Designing a helical minibinder against a PUA domain

A protein surface that mixes aromatic rings, aliphatic side chains and charges poses a problem of balance. A binder must cover the nonpolar parts closely while finding partners for the polar groups it takes away from water. The target here is such a surface, on a PUA domain-containing protein from Bacteroidota, and the binder is a three-helix miniprotein of 74 residues. The structures are computed, and every effect on binding comes from a prediction model's assessment of the interface, with nothing measured.

Target sequence: MLQNIHVLYPSVRHPRKKWIAHSENAATGVVQVNSGAKAALTSSKATSLLPVGITTIITDFKKGEIVKLIDDKNKTIALGIAEYGSDKARESIGQKNQKPLVHYDYLYLLS

Starting binder sequence: SEEDDRFDRITALLAQIIADNRSNPAFDPLERRGLRLYRAIEAARGDPARRRRLRRALRGTLRAAIRLHRRLSQ

This is the structural model for those sequences.
Amino acid sequence: MLQNIHVLYPSVRHPRKKWIAHSENAATGVVQVNSGAKAALTSSKATSLLPVGITTIITDFKKGEIVKLIDDKNKTIALGIAEYGSDKARESIGQKNQKPLVHYDYLYLLS
Amino acid sequence: SEEDDRFDRITALLAQIIADNRSNPAFDPLERRGLRLYRAIEAARGDPARRRRLRRALRGTLRAAIRLHRRLSQ
Repeated sequence: MLQNIHVLYPSVRHPRKKWIAHSENAATGVVQVNSGAKAALTSSKATSLLPVGITTIITDFKKGEIVKLIDDKNKTIALGIAEYGSDKARESIGQKNQKPLVHYDYLYLLS
Repeated sequence: SEEDDRFDRITALLAQIIADNRSNPAFDPLERRGLRLYRAIEAARGDPARRRRLRRALRGTLRAAIRLHRRLSQ
């Protein structure tokens, strides 16, 4: 938790410092994905996270919030922007023909 | 506010990508654009239409940073 980082720099006119501090607060939601989704997301294809690829919603989130995508070993494999909230995502788990939870344009794979 | 919260999260994700790729100068134009847009959005308080346009541009910058990272990771 990055307590008071932007308070620590109230008089600083260097947006880079505030810019860096924000990077440490990227995600609020956590979504576990299955092995098929992990393989697709880490492939060379532009692949969005669909509800059929979700195992469990671990931590709640709202539309527009950043989510961590974790694998079956609890390793974070990606960050992304949620296209809808966790309530809708839970209702959609495993279902086909659903809108992506994380569109590939906003899915950042971590090495 | 929710709007400010979303702006902060997009900014945070872009900043994380830039930080993760500090050693690669190909990201420097995206960092400069992101910083310029962040400042412009802060300065556009009281102009909702301009803030919406600038936030769209910031999301576009984030998209470009993600695509560049993917290309370099292949």

At the start, binder helix 1 runs across the target's W19, E65, I66, L79 and Y108. Helix 2 lies near target W19, and helix 3 covers the target stretch from D105 to L109. Each trial edits the parent sequence, meaning the best design so far, and is compared with it.

Trial 1 combines D8L and I17F, and it ranks far worse. In helix 1, binder D8 has no steady target contact, while I17 packs against target Y108. The variant cannot be placed on the target with confidence. A phenyl ring may be too bulky at position 17, although D8L could contribute. The starting design remains the parent.

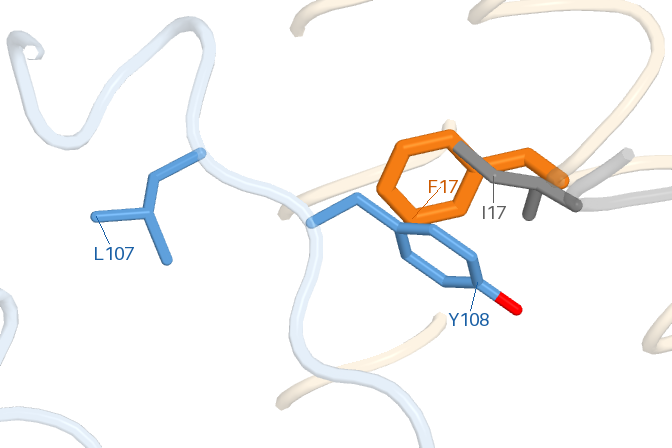
Binder edit I17F near target L107 and Y108, with the old side chain in gray, the new one in orange and target residues in blue. Dashes in these pictures mark polar contacts in a single prediction; only those that persist from model to model count as bonds in the text.

Trial 2, with D8N and L35Q, is expected to be a stronger binder. Position 8 stays out of contact. In helix 2, the leucine only grazes target R16 and W19, whereas the glutamine rests against target Y9. The binder shifts, bringing its R70 onto target A46 and its Q74 into a hydrogen bond with the backbone of target S44, while its L14 leaves target W19. An amide may suit this partly polar region better than leucine, but the two edits are not tested apart. Both enter the parent sequence.

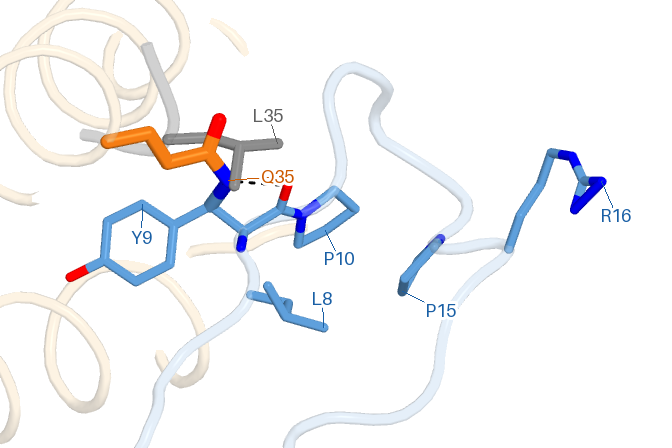
Binder edit L35Q with target Y9, P15 and R16.

Trial 3 introduces D20I and D28E and ranks worse. Binder D20, in helix 1, both touches target Y108 and hydrogen-bonds to it. Isoleucine keeps the packing but cannot form the bond, which plausibly explains some of the decline. Position 28, in helix 2, loses a faint contact with target R13, and a shift in pose undoes the new contacts with target A46 and S44. Neither edit is kept.

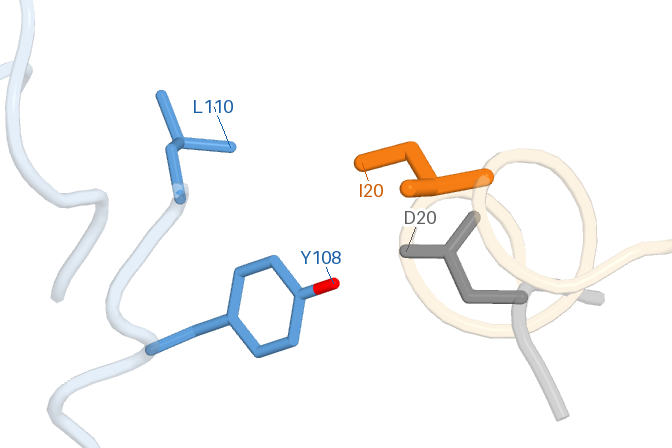
Binder edit D20I beside target Y108 and L110.

In trial 4, R39Y and R63N give what is expected to be a weaker binder. Position 39, in helix 2, has no steady contact before or after. Binder R63, in helix 3, forms a salt bridge with target D105 and lies against Y106. The short, neutral asparagine retains only packing on D105, and the pose shifts. Lost reach and charge are a likely cause, and the parent is unchanged.

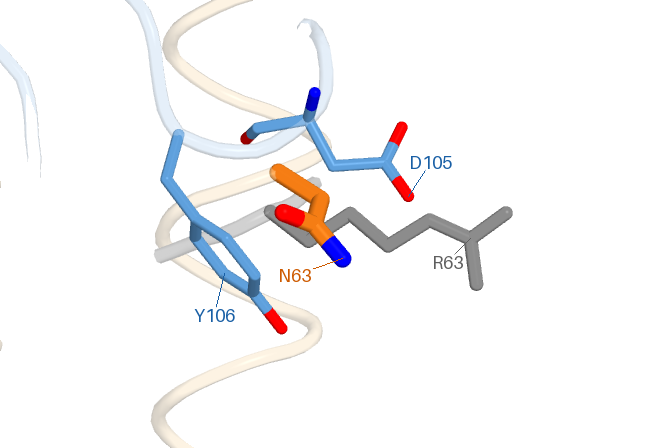
Binder edit R63N with target D105 and Y106.

Trial 5 makes the single edit A19R, which ranks better. The alanine in helix 1 makes no steady contact, but arginine is long enough to lie against target I20 and donate a hydrogen bond to its backbone. The pose adjusts, and binder L14 returns to target W19. The gain belongs to this edit and probably reflects both the new contacts and the repositioning. R19 joins the parent sequence.

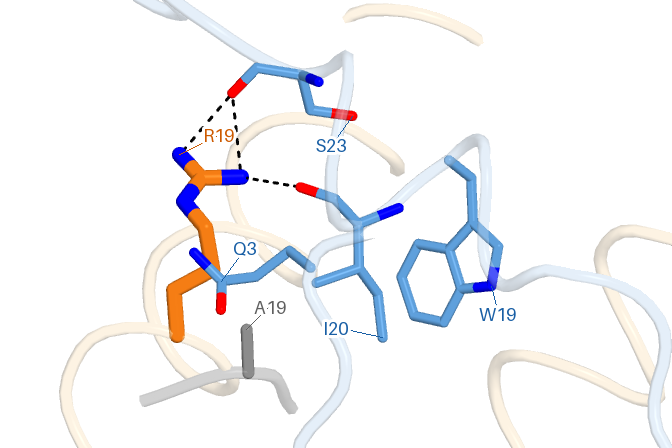
Binder edit A19R among target Q3, W19, I20 and S23.

Trial 6, D20E, ranks about the same as the parent. Glutamate keeps the hydrogen bond to target Y108, though it gives up the packing against that residue. This suggests that a carboxylate at position 20 matters more than its exact reach. The parent keeps D20.

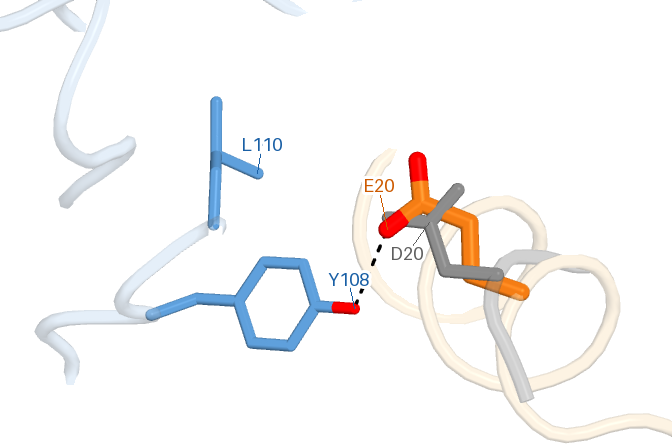
Binder edit D20E next to target Y108 and L110.

With R19Y and Y38N, trial 7 is expected to be a weaker binder. Tyrosine at position 19 meets target L8 and abandons the packing and backbone bond at target I20. Asparagine at position 38, in helix 2, still touches target W19, but offers less surface than the ring it replaces. The pose shifts, and either change could be responsible. Both are discarded.

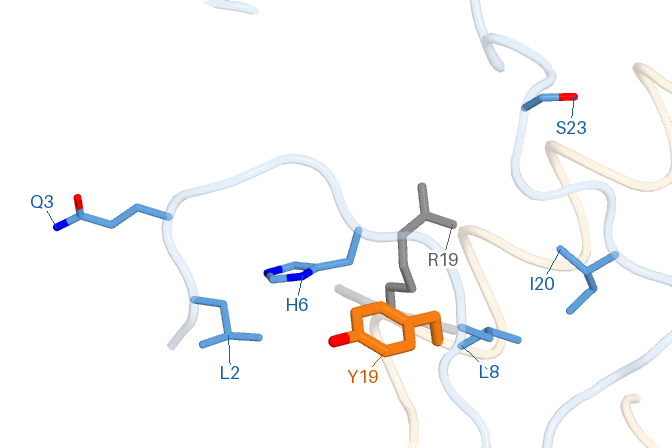
Binder edit R19Y with target L8, I20 and S23.

Trial 8 tests I66K and leaves the ranking essentially unchanged. Binder I66, in helix 3, packs against target D105, Y106 and L107. Lysine keeps the L107 contact and hydrogen-bonds to the backbone of target Y104 and L107. As the pose shifts, binder E2 and R6 gain salt bridges to target K63 and E83, while some packing is lost elsewhere. The gains and losses appear to cancel, and isoleucine stays.

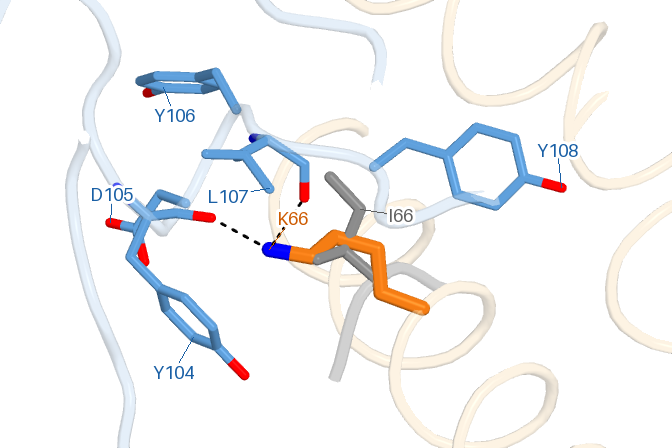
Binder edit I66K along target Y104 to Y108.

The L14I edit of trial 9 also ranks level with the parent. Leucine in helix 1 packs against target W19, which isoleucine only brushes. Binder R19 loses its hold on target I20, while binder R6 and R9 gain bonds to the backbone of target K63 and N25, perhaps in compensation. L14 is retained.

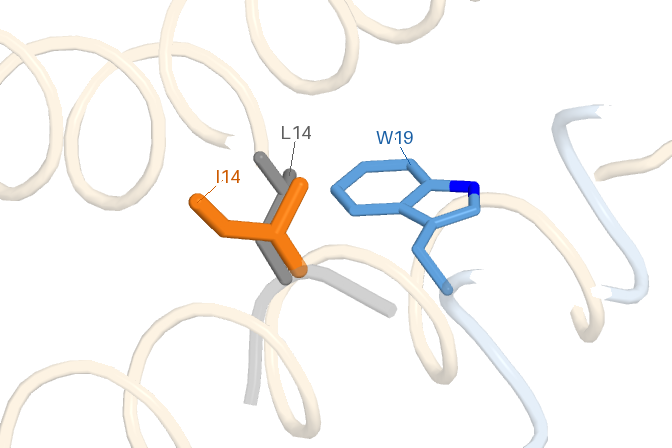
Binder edit L14I beside target W19.

Trial 10 pairs I17Y with Q35N and ranks far worse, yielding no reliable pose. In the current parent, binder I17 rests on target Y108, and Q35 packs against and hydrogen-bonds to target W19. The shorter asparagine may not reach that partner. However, both variants with a ring at position 17 lose their pose, which makes crowding there a reasonable suspicion. The parent stands.

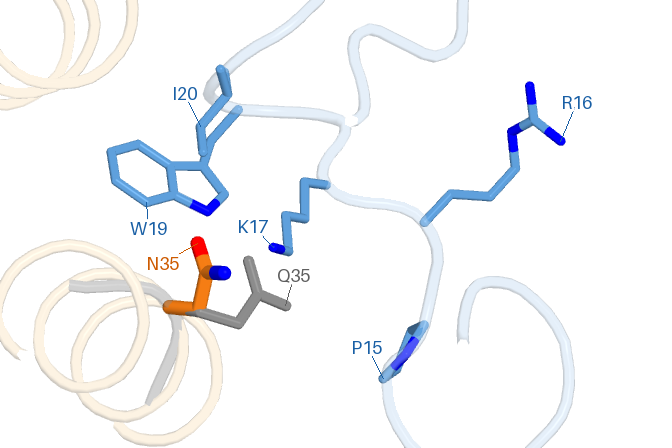
Binder edit Q35N near target R16, K17 and W19, with the variant laid onto the earlier design's pose.

Trial 11, R6K, is expected to bind about as well as the parent. The arginine in helix 1 hardly reaches target G64, whereas lysine packs there and bonds to the backbone of target K63. Binder R9 and R19 also gain hydrogen bonds, but binder L13 slips off target Y108. Added hydrogen bonds need not bring a net gain, and the edit is set aside.

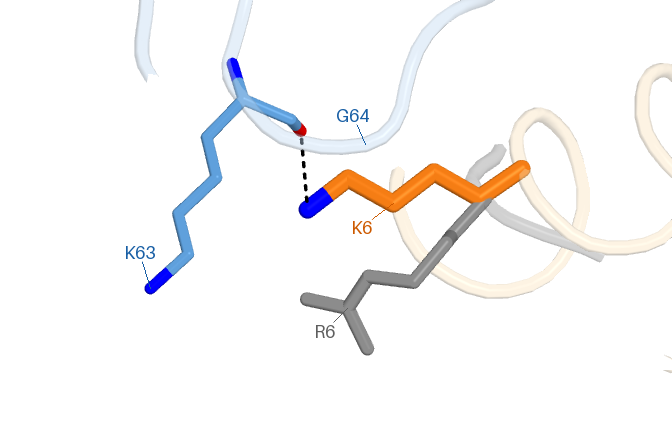
Binder edit R6K with target K63 and G64.

In trial 12, I66F alone produces what is expected to be a much weaker binder. Phenylalanine keeps target Y106 but trades D105 and L107 for G80, I81 and Y108, and the binder adopts a different pose. Since flexible lysine is tolerated here, the likely problem is the ring's rigid bulk. Nonpolar character alone does not ensure a fit, and the parent keeps I66.

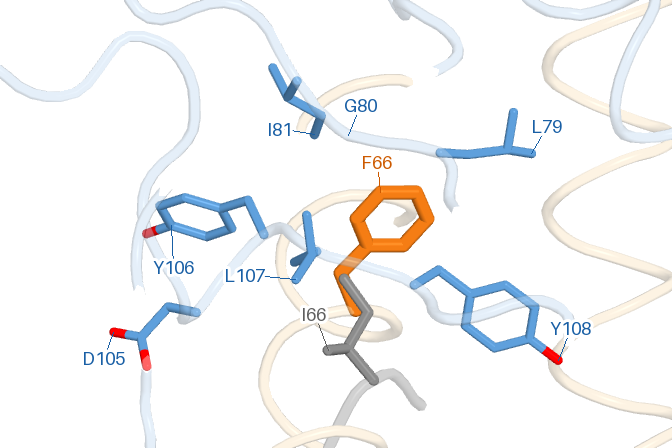
Binder edit I66F among target G80, I81, Y106, L107 and Y108.

Trial 13, carrying A15V and R63Y, ranks far worse. Binder A15, in helix 1, sits against target W19 and I20, while valine contacts W19 and Y9. Tyrosine at position 63 leaves target D105 for I81 and Y106. The pose shifts, and binder L13 and L14 lose their packing on target Y108 and W19. The branched valine may push helix 1 out of place, although the tyrosine could also be the cause. Neither is carried forward.

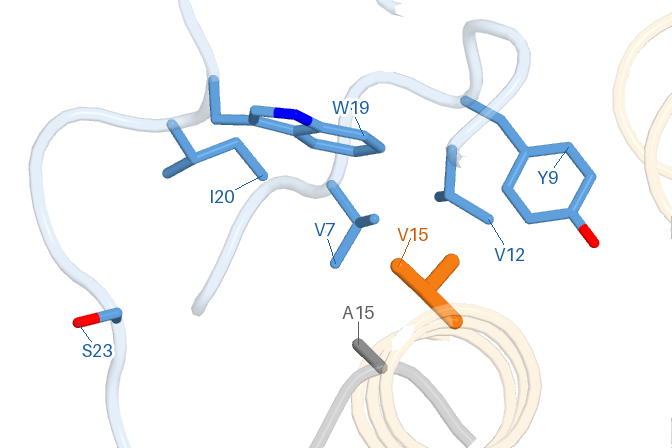
Binder edit A15V with target Y9, W19 and I20.

Q16W and Q35Y make trial 14 rank worse. Tryptophan in helix 1 turns a set of glancing contacts into packing against target L79. Tyrosine at position 35 lies on target R16 and W19 but lacks the glutamine's hydrogen bond. Binder L13 also loses target Y108, and R19 loses its backbone bond to target I20. The new rings seem to cost more than they add, so both glutamines stay.

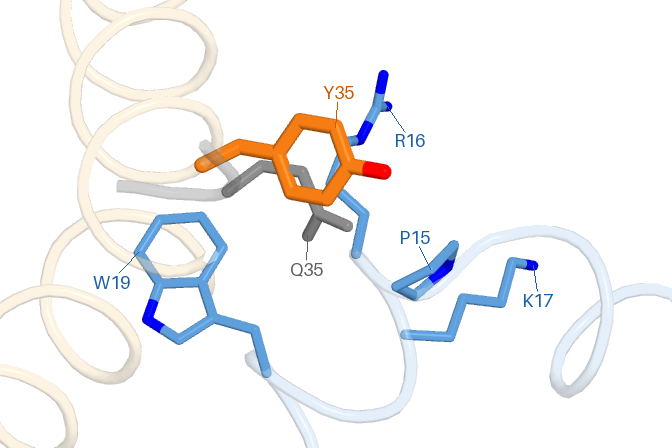
Binder edit Q35Y near target P15, R16, K17 and W19.

Trial 15 combines D28E and E31D in helix 2 and is expected to be a weaker binder. Position 28 has no steady contact in either form. Binder E31 forms a salt bridge with target K17 and packs on I20, and aspartate does neither. The pose shifts, and binder R19 also leaves target I20. The same charge on a shorter side chain probably falls out of reach, though D28E, present in trial 3 as well, cannot be cleared. The parent is kept.

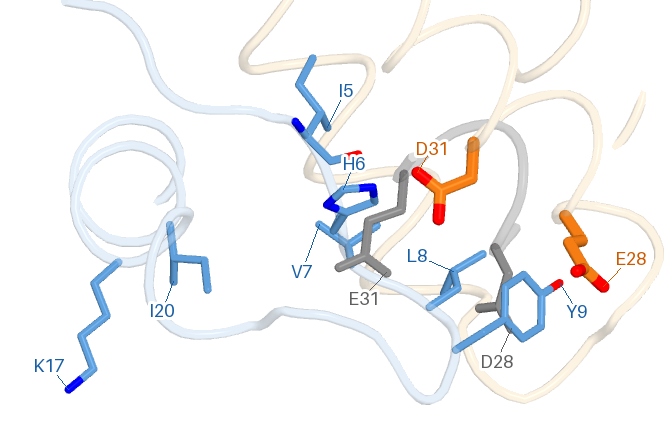
Binder edits E31D and D28E with target Y9, K17 and I20.

Trial 16 makes R9A and I10T in helix 1 and ranks better. Alanine gives up the arginine's salt bridge with target E65, yet still packs on target E65 and I66 and adds I81. Position 10 only grazes target I81 with either side chain. Binder E2 and D5 gain salt bridges to target K63 and K62, while a few packing contacts are lost elsewhere. A small residue may let this end of the helix settle against the target, though the credit belongs to the pair. Both edits pass into the parent sequence.

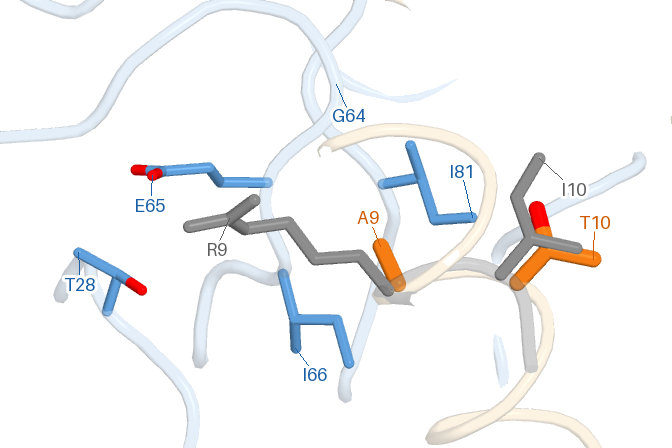
Binder edits R9A and I10T against target E65, I66 and I81.

With E2K and D20Y, trial 17 is expected to be a weaker binder. Lysine at position 2, in helix 1, loses the salt bridge to the like-charged target K63, and the bridge from binder D5 to target K62 also disappears. Tyrosine at position 20 packs on target Y108 and L110 without the aspartate's hydrogen bond, although binder N21 now bonds to Y108. As in trial 3, packing seems a poor substitute for the carboxylate, but the charge reversal may contribute. Both edits are dropped.

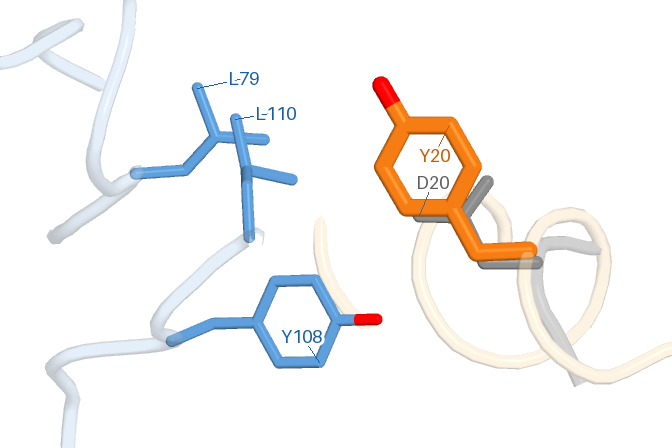
Binder edit D20Y with target L79, Y108 and L110.

Trial 18, R6L with E42V, ranks about the same. Leucine exchanges faint contacts with target K63 and G64 for packing on I81, and position 42 in helix 2 stays clear of the target. Together with trial 11, this suggests that position 6 is permissive. The parent does not change.

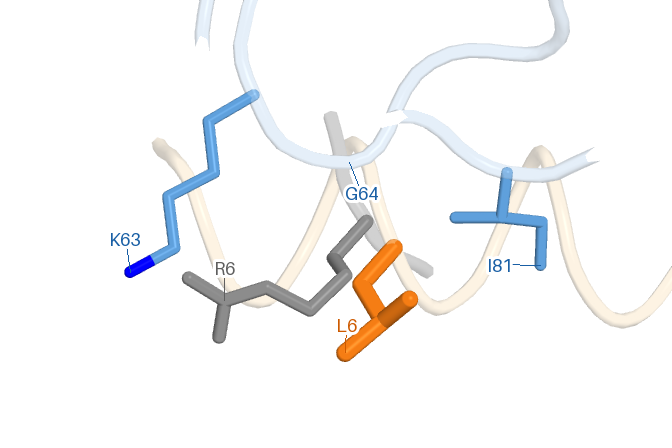
Binder edit R6L near target K63, G64 and I81.

For trial 19, E2D and T11V leave the predicted binding about where it was. Aspartate only skims target K63, so the salt bridge is lost, and valine in helix 1 touches target W19 more lightly than threonine does. Neither contact appears essential, and the parent is retained.

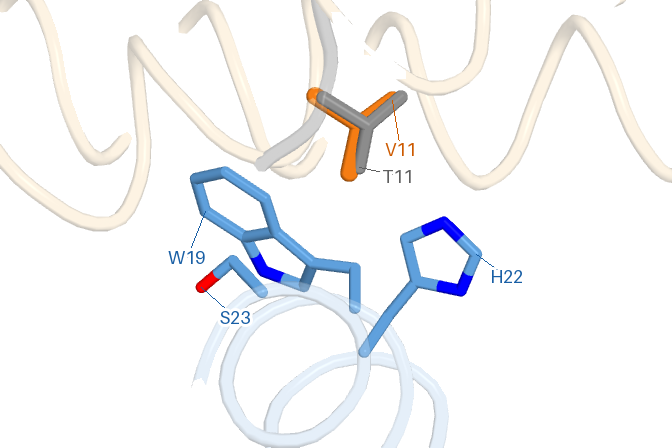
Binder edit T11V beside target W19, H22 and S23.

The best design overall is the one from trial 16, carrying D8N, R9A, I10T, A19R and L35Q. It ranks far better than the starting design, and its interface is predicted with confidence.

Final binder sequence: SEEDDRFNATTALLAQIIRDNRSNPAFDPLERRGQRLYRAIEAARGDPARRRRLRRALRGTLRAAIRLHRRLSQ

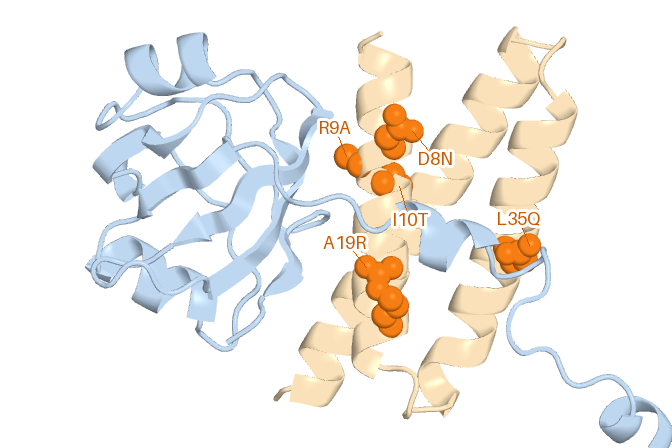
The final complex, with the target in pale blue, the binder in pale orange and the side chains that differ from the start as orange spheres.

The predictions favor a binder that covers two aromatic regions of this target with closely fitted side chains. Target W19 is surrounded by binder T11, L14, A15, I18, Q35 and Y38. Around target Y106 to Y108, aliphatic L13, I17, L62 and I66 supply packing, supported by H69 and R70, which also bond to the target backbone. A small residue at binder position 9, tested only together with T10, suits the strands carrying target E65, I66 and I81.

Around this packing, the predictions favor polar groups with enough reach: arginine at binder position 19 for target I20, glutamate at 31 for K17, glutamine at 35 for R16 and W19, and arginine at 63 for D105 and Y106. Position 20 does best with either carboxylate facing target Y108, and acidic residues at 2 and 5 complement target K63 and K62, while position 6 tolerates variety. The clearest thing to avoid is phenylalanine at binder position 66. Paired edits also warn against rings at 17, added bulk at 15, loss of the acid at 20, and shorter side chains at 31, 35 and 63.